A phenylalanine on a helix of the target, a DUF1320 domain-containing protein from Rhodobacterales, lay beneath the CDR2 loop of the starting nanobody. It formed a hydrophobic patch with nearby leucines, bordered by polar and charged side chains. All structures, and all judgments of whether binding rose, fell or held, were computed rather than measured.

Target sequence: MDYTSQQELETRYGRRLLVDLTDRSDEPTGVIDAAIVSAAITSAQALVDGFLANHYALPLAEVPDLVAKVTRALVIYELHIYDAPEKIAAEEKKARETLKGIGEGKIRLPIAGVEPAEKPENDVRFTKRERPMSADSMKSYI

Starting nanobody: QVQLQESGGGLVQAGGSLRLSCAASGSSFSVYFWGWYRQAPGKQREFVAISFREIETPAGSVKGRFTISRDNAKNTVYLQMNSLEPEDTAVYYCNVGSYSSAYWGQGTQVTVSA

The two are predicted to dock like this:
Amino acid sequence: MDYTSQQELETRYGRRLLVDLTDRSDEPTGVIDAAIVSAAITSAQALVDGFLANHYALPLAEVPDLVAKVTRALVIYELHIYDAPEKIAAEEKKARETLKGIGEGKIRLPIAGVEPAEKPENDVRFTKRERPMSADSMKSYI
Amino acid sequence: QVQLQESGGGLVQAGGSLRLSCAASGSSFSVYFWGWYRQAPGKQREFVAISFREIETPAGSVKGRFTISRDNAKNTVYLQMNSLEPEDTAVYYCNVGSYSSAYWGQGTQVTVSA
Repeated sequence: MDYTSQQELETRYGRRLLVDLTDRSDEPTGVIDAAIVSAAITSAQALVDGFLANHYALPLAEVPDLVAKVTRALVIYELHIYDAPEKIAAEEKKARETLKGIGEGKIRLPIAGVEPAEKPENDVRFTKRERPMSADSMKSYI
Repeated sequence: QVQLQESGGGLVQAGGSLRLSCAASGSSFSVYFWGWYRQAPGKQREFVAISFREIETPAGSVKGRFTISRDNAKNTVYLQMNSLEPEDTAVYYCNVGSYSSAYWGQGTQVTVSA
């Protein structure tokens, strides 16, 4: 499951910035290197999944806005192989604090089908959509 | 290309300790994050711990018993496992993210006998 995309990054940060961050060959192309962006998204999503996995069944039933925002902030910061602008670095620091809060259970995501920890245990009405990602997977309950 | 070498698994009695290591090697490789996962027979792979920048977070089921740590100079992550229980028996996998990709080790068996 993708938490963000190259298109969302272009919308948030601008096409020109993504060209500047990713066009790294000896012979510049003047276009965004989609492979570099895809790799950064893959790495950031794996990191985010690590913090989600402590409290949430993966894959998520839906992508909350907070997860997408955190993922974008991580990706754009990762793409800066040199010093990042102060705003980008600050957004990444905020994303790290959010990930820590999620991993510790201090930040709860509004995900459909996840039983809230508001009361001592709710019934077993966790309903999960089966994902066609693995033939031997059980249905994922949040 | 990144190669991961896991070590430190084995057979241990309940209440014992093990330290797992996973070293990453390869040219032009910088670590983004480290993780440990495990898979017991008949179960799905589950999260054990993650290390990212200054943040180290164990799974709730192993908090207080397992500690993730790293040695950046050696490109190595560790999992110190104390007070081991038979339920900790699993294949343990290290996971490393670089800024260009994420990699998995081949796993190391940990067996905790009663």

Residues are numbered sequentially along each chain, not by an antibody scheme. Every substitution was made on the binder, and the parent was the best design at the time.

## Round 1: I55P+Y99F

Binder Ile55 lay against target Phe51, Arg96 and Lys100, and Tyr99 in CDR3 against target Glu78. The variant's predicted affinity fell far below the parent's. No reliable complex emerged; proline may have distorted CDR2, though its effect was not isolated.

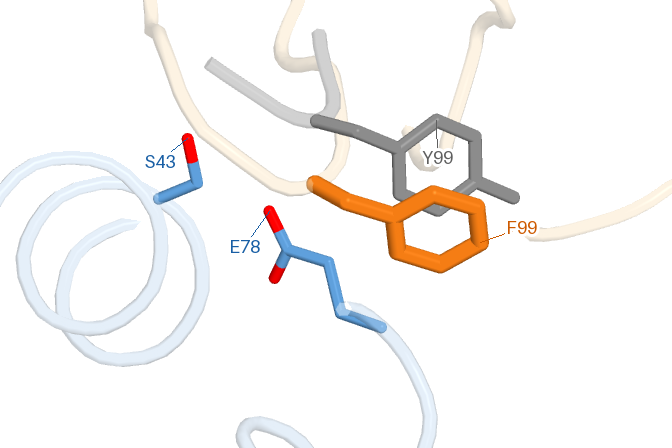
Y99F overlaid on the parent's pose, with the old side chain gray, the new one orange, and target Ser43 and Glu78 blue. Throughout, dashed lines are the polar contacts of just the one model drawn; the text follows the consensus of the predictions, so the two can differ.

## Round 2: F33L+I55T

Phe33 in CDR1 covered target Ala46 and Leu47, while binder Ile55 adjoined target Phe51. With these substitutions, the modelled binder appeared to bind much less tightly. Its placement was uncertain, perhaps because both replacements offered less hydrophobic surface.

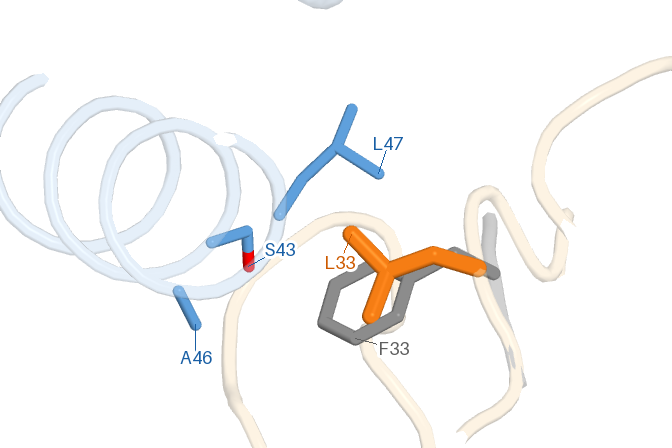
F33L overlaid on the parent's pose beside target Ser43, Ala46 and Leu47.

## Round 3: I50V+E54Y

In CDR2, Ile50 touched target Gly50 and Phe51, and Glu54 formed a salt bridge with target Arg96. The variant was expected to bind far less tightly than the parent. It had no dependable pose; a smaller aliphatic group or the missing charge could have been responsible.

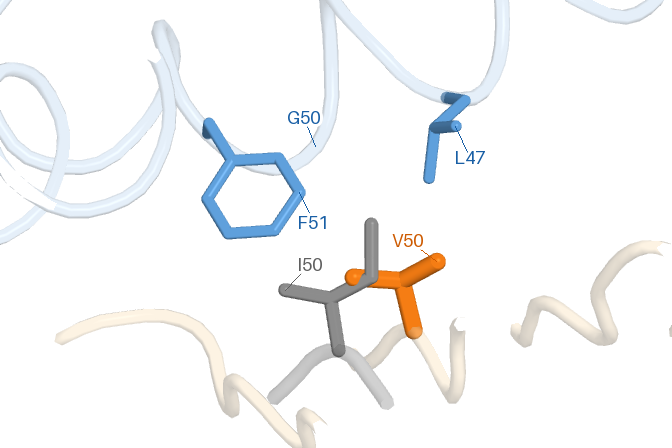
I50V beside target Leu47, Gly50 and Phe51.

## Round 4: F52Y+E54Q

Binder Phe52 sat among target Leu47, Phe51, Leu74 and Arg96, the last also the partner of binder Glu54. Our calculations indicated that the pair strongly disfavored complex formation. In a shifted pose, Tyr52 kept those contacts and hydrogen-bonded to target Glu92, whereas Gln54 made no lasting contact. The lost salt bridge was the likelier cause.

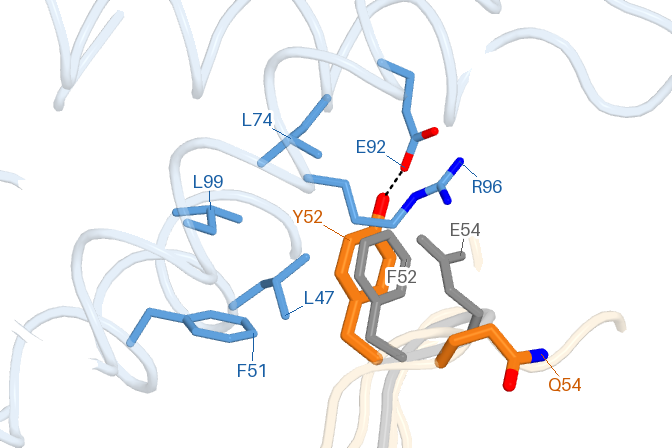
F52Y+E54Q among target Leu47, Phe51, Leu74, Glu92 and Arg96.

## Round 5: F52G+S98F+Y99F+A102T

Binder Phe52 occupied the hydrophobic patch. In CDR3, the Ser98 backbone hydrogen-bonded to target Ser43, Tyr99 met target Glu78, and Ala102 grazed target Ala46. Computed affinity dropped steeply relative to the parent. The variant could not be placed reliably, plausibly because glycine left a cavity where the ring had been.

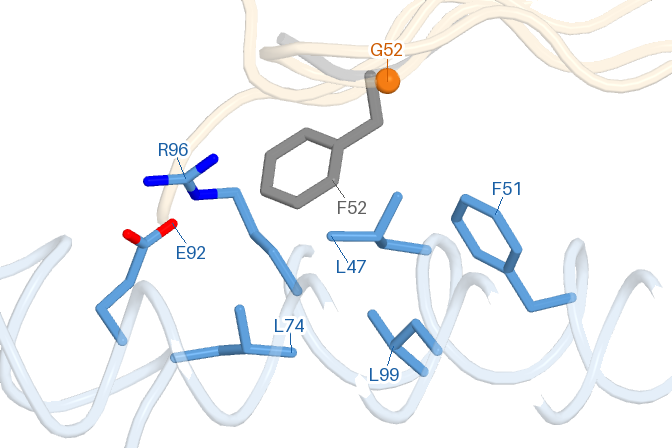
F52G overlaid on the parent's pose among target Leu47, Phe51, Leu74 and Arg96.

## Round 6: T57N+S100A+A102E

Thr57 in CDR2 rested on target Gly103; in CDR3, Ser100 brushed target Ala39 and Ser43, and Ala102 target Ala46. With these substitutions, the modelled binder appeared to bind much more tightly, and it became the parent.

Asn57 lay against target Phe51 and hydrogen-bonded to target Asn54 and the Gly50 backbone. As the pose moved, Asn54 gained a hydrogen bond to the backbone of binder Pro58 and lost contact with framework Phe47. Ala100 and Glu102 stayed peripheral, suggesting, without proving, a role for the new amide, which can both donate and accept hydrogen bonds.

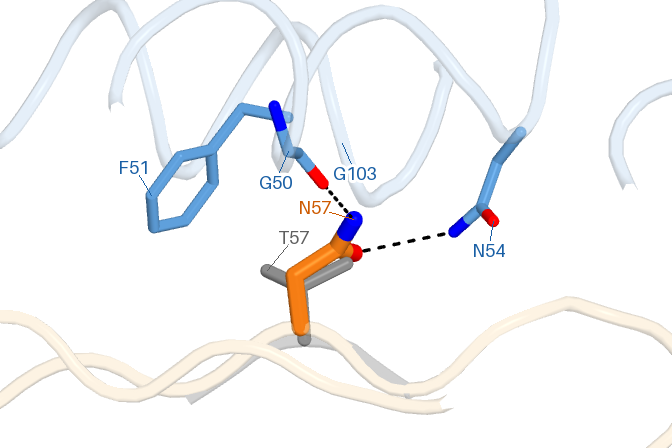
T57N, with the old binder overlaid on the new pose, near target Gly50, Phe51, Asn54 and Gly103.

## Round 7: E54Q+Y99F

Binder Glu54 still paired with target Arg96, and binder Tyr99 leaned on target Glu78. The variant was predicted to bind less tightly than the parent. The pose shifted, bringing binder Trp104 onto target Met138. Phe99 retained its contact, but Gln54 only skimmed Arg96, again pointing to the lost charge.

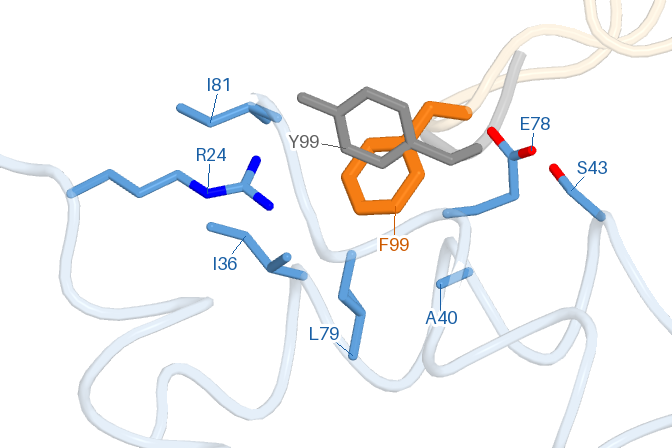
Y99F near target Ala40, Ser43, Glu78 and Ile81.

## Round 8: F33Y+N57A

Binder Phe33 contacted target Ala46 and Leu47, and binder Asn57 linked target Gly50 and Asn54. The calculations indicated that complex formation was heavily disfavored. No credible pose was found. Alanine could not supply the amide's hydrogen bonds, and the added hydroxyl may also have fitted poorly.

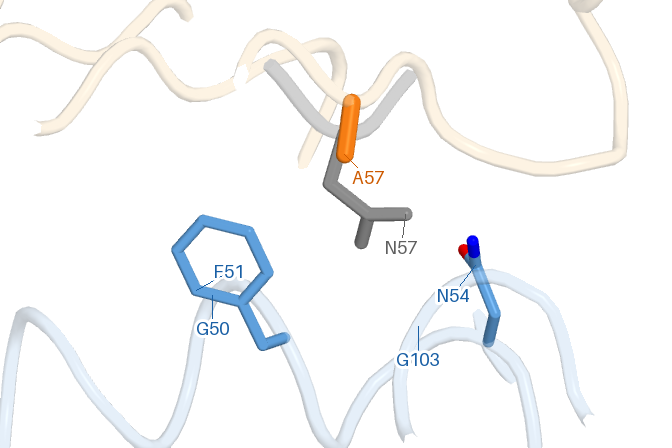
N57A overlaid on the parent's pose near target Gly50, Phe51 and Asn54.

## Round 9: F33L+I50D

Binder Phe33 and Ile50 both touched target Leu47, with Ile50 extending over target Gly50 and Phe51. Predicted affinity decreased sharply from the parent's. The binding mode was unresolved, but burying a carboxylate against nonpolar surface was probably costly.

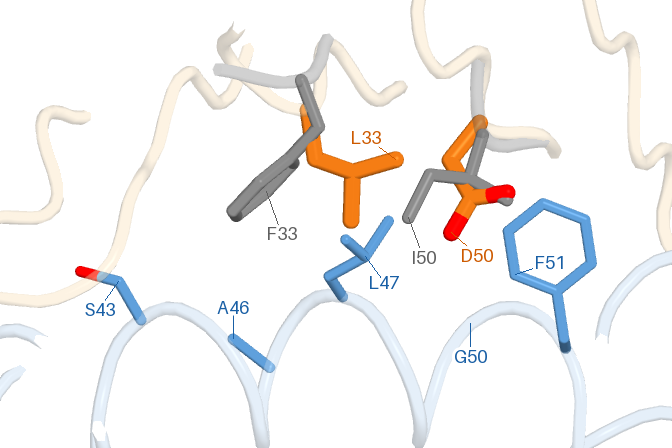
F33L+I50D overlaid on the parent's pose against target Ala46, Leu47, Gly50 and Phe51.

## Round 10: Y32R+N57S+E102D

Tyr32 in CDR1 touched target Ser43, Leu47 and Glu78; binder Asn57 held its hydrogen bonds, and Glu102 grazed target Ala46. With this set, the binder appeared in the model to bind far more weakly. In an altered pose, Arg32 gained a salt bridge to target Glu78 and a hydrogen bond to the target's Leu74 backbone. Ser57 merely touched target Phe51, however, and binder Pro58 released target Asn54. These losses may have outweighed the gains.

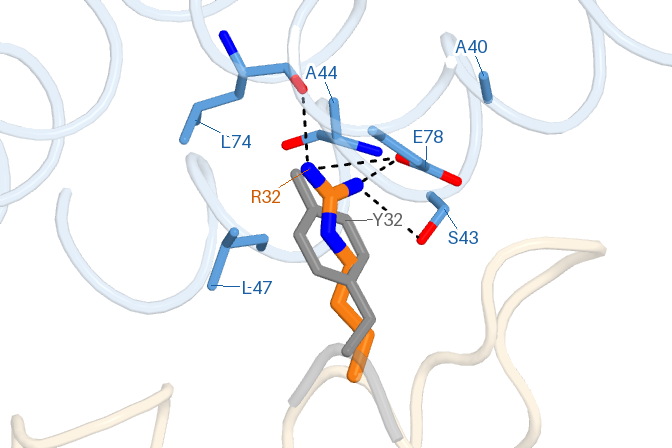
Y32R beside target Ser43, Leu47, Leu74 and Glu78.

## Round 11: Y32S+F33W

The adjacent binder rings Tyr32 and Phe33 together spanned target Ser43, Ala46, Leu47 and Glu78. The variant was expected to bind more tightly than the parent, and replaced it.

The pose adjusted, with Ser32 hydrogen-bonding to target Glu78 and binder Tyr99 reaching target Ile81. Trp33 preserved the old ring's contacts and added hydrogen bonding to target Ser43, including its backbone. An indole offers both a broad face and a donor, and the smaller neighbor may have made room for it.

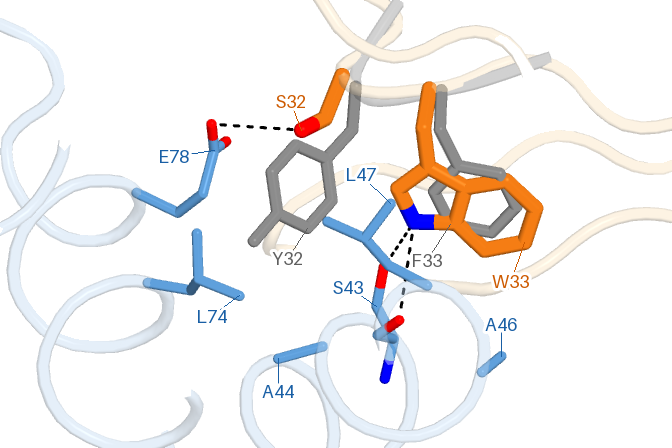
Y32S+F33W beside target Ser43, Ala46, Leu47 and Glu78.

## Round 12: F52Y+R53K+E56T+P58Y

In CDR2, Phe52 occupied the hydrophobic patch, and Arg53 formed a salt bridge with target Glu92 close to the like charge of Arg96. Binder Glu56 grazed target Phe51, and the Pro58 backbone bonded to target Asn54. Our calculations indicated that the substitutions favored complex formation, and all were carried forward.

Tyr52 now hydrogen-bonded to target Glu92 and Lys53 to target Tyr77, while Thr56 and Tyr58 made only glancing contact. Binder Ala100 settled against target Ala40 and Glu78, bonding backbone to backbone with Ala40. Together these gains presumably offset backbone hydrogen bonds lost at target Ser43 and Asn54.

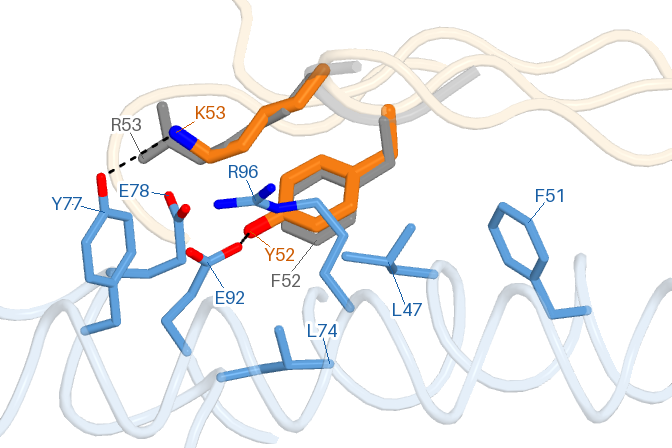
F52Y+R53K among target Leu47, Leu74, Tyr77, Glu92 and Arg96.

## Round 13: Y52F+I55W+G97A+S101N

Binder Tyr52 bonded to target Glu92, and Ile55 fitted against target Phe51, Arg96 and Lys100. Gly97 and Ser101 in CDR3 lightly touched target Ser43. The variant's computed affinity was far below the parent's. No trustworthy pose remained; crowding by tryptophan was one possible cause.

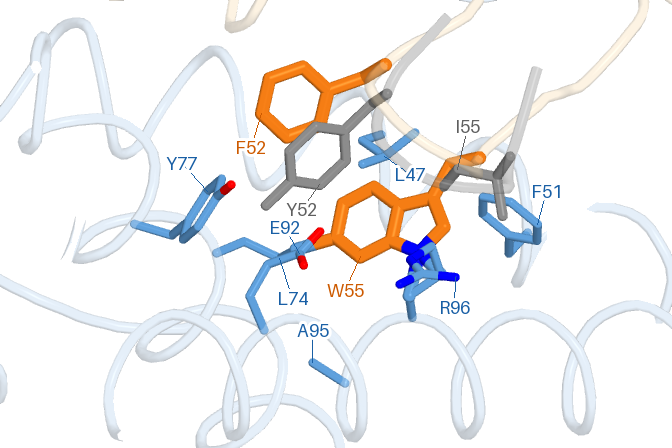
Y52F+I55W near target Phe51, Tyr77, Glu92 and Arg96.

## Round 14: I50R+N57K

Binder Ile50 and Asn57 converged on target Gly50 and Phe51. With both replaced, the modelled binder appeared to bind much less tightly. Its position was undetermined, and long cationic chains probably suited neither the nonpolar patch nor the amide's bonding geometry.

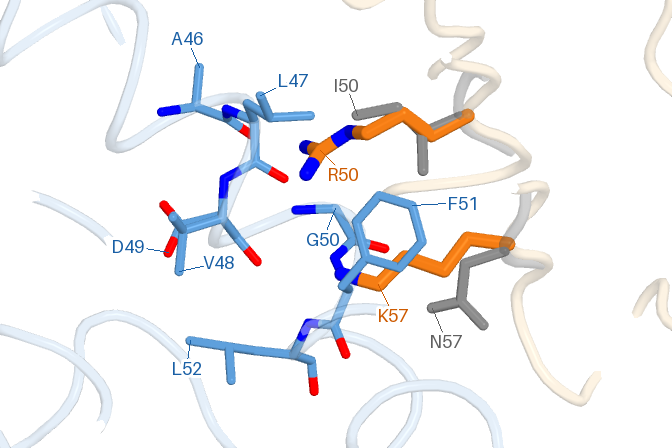
I50R+N57K overlaid on the parent's pose near target Leu47, Gly50 and Phe51.

## Round 15: S32T+G97L

Binder Ser32 hydrogen-bonded to target Glu78, and Gly97 just reached target Ser43. The variant was predicted to bind far less tightly than the parent. Thr32 made no stable contact, while Leu97 pressed on Ser43. Binder Lys53 gained a salt bridge to target Glu92, but binder Trp33 and Ala100 lost their bonds to target Ser43 and Ala40, respectively. Added bulk may have disrupted this close fit.

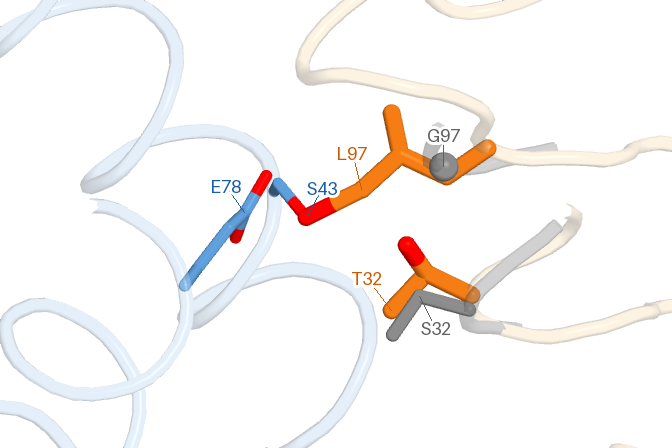
S32T+G97L beside target Ser43 and Glu78.

## What the target favored

The best design came from round 12 and carried Y32S+F33W+F52Y+R53K+E56T+T57N+P58Y+S100A+A102E. Its interface was modelled with confidence, and its predicted binding far exceeded that of the starting nanobody.

Final sequence: QVQLQESGGGLVQAGGSLRLSCAASGSSFSVSWWGWYRQAPGKQREFVAISYKEITNYAGSVKGRFTISRDNAKNTVYLQMNSLEPEDTAVYYCNVGSYASEYWGQGTQVTVSA

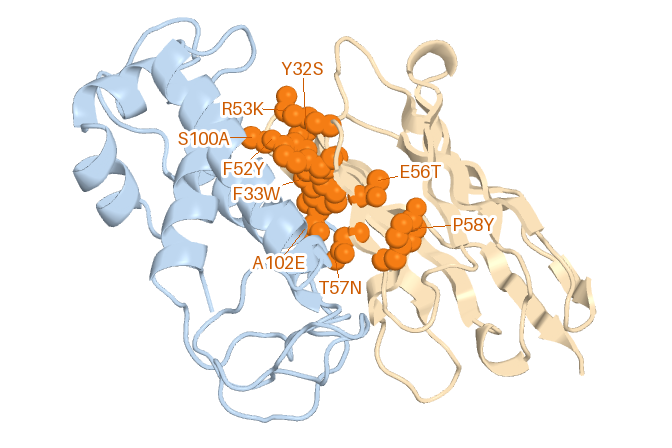
The final complex, with the target pale blue, the binder pale orange, and side chains that differ from the start as orange spheres.

The predictions favored hydrophobic cover for target Leu47 and Phe51, supplied by isoleucines at binder positions 50 and 55 and aromatic rings at 33 and 52. In the best design those rings, Trp33 and Tyr52, also hydrogen-bonded to target Ser43 and Glu92.

Around this core, they favored binder Glu54 opposite target Arg96, binder Asn57 between target Gly50 and Asn54, and binder Lys53 beside target Tyr77. Small residues at binder positions 32, 97 and 100 suited the surface formed by target Ala40, Ser43 and Glu78.

Because substitutions always came in groups, individual preferences remained inferences. With that limit, the predictions argued against charge at binder position 50, removing the ring at 33 or 52, neutralizing Glu54, replacing Ile55 or Asn57, and enlarging Gly97.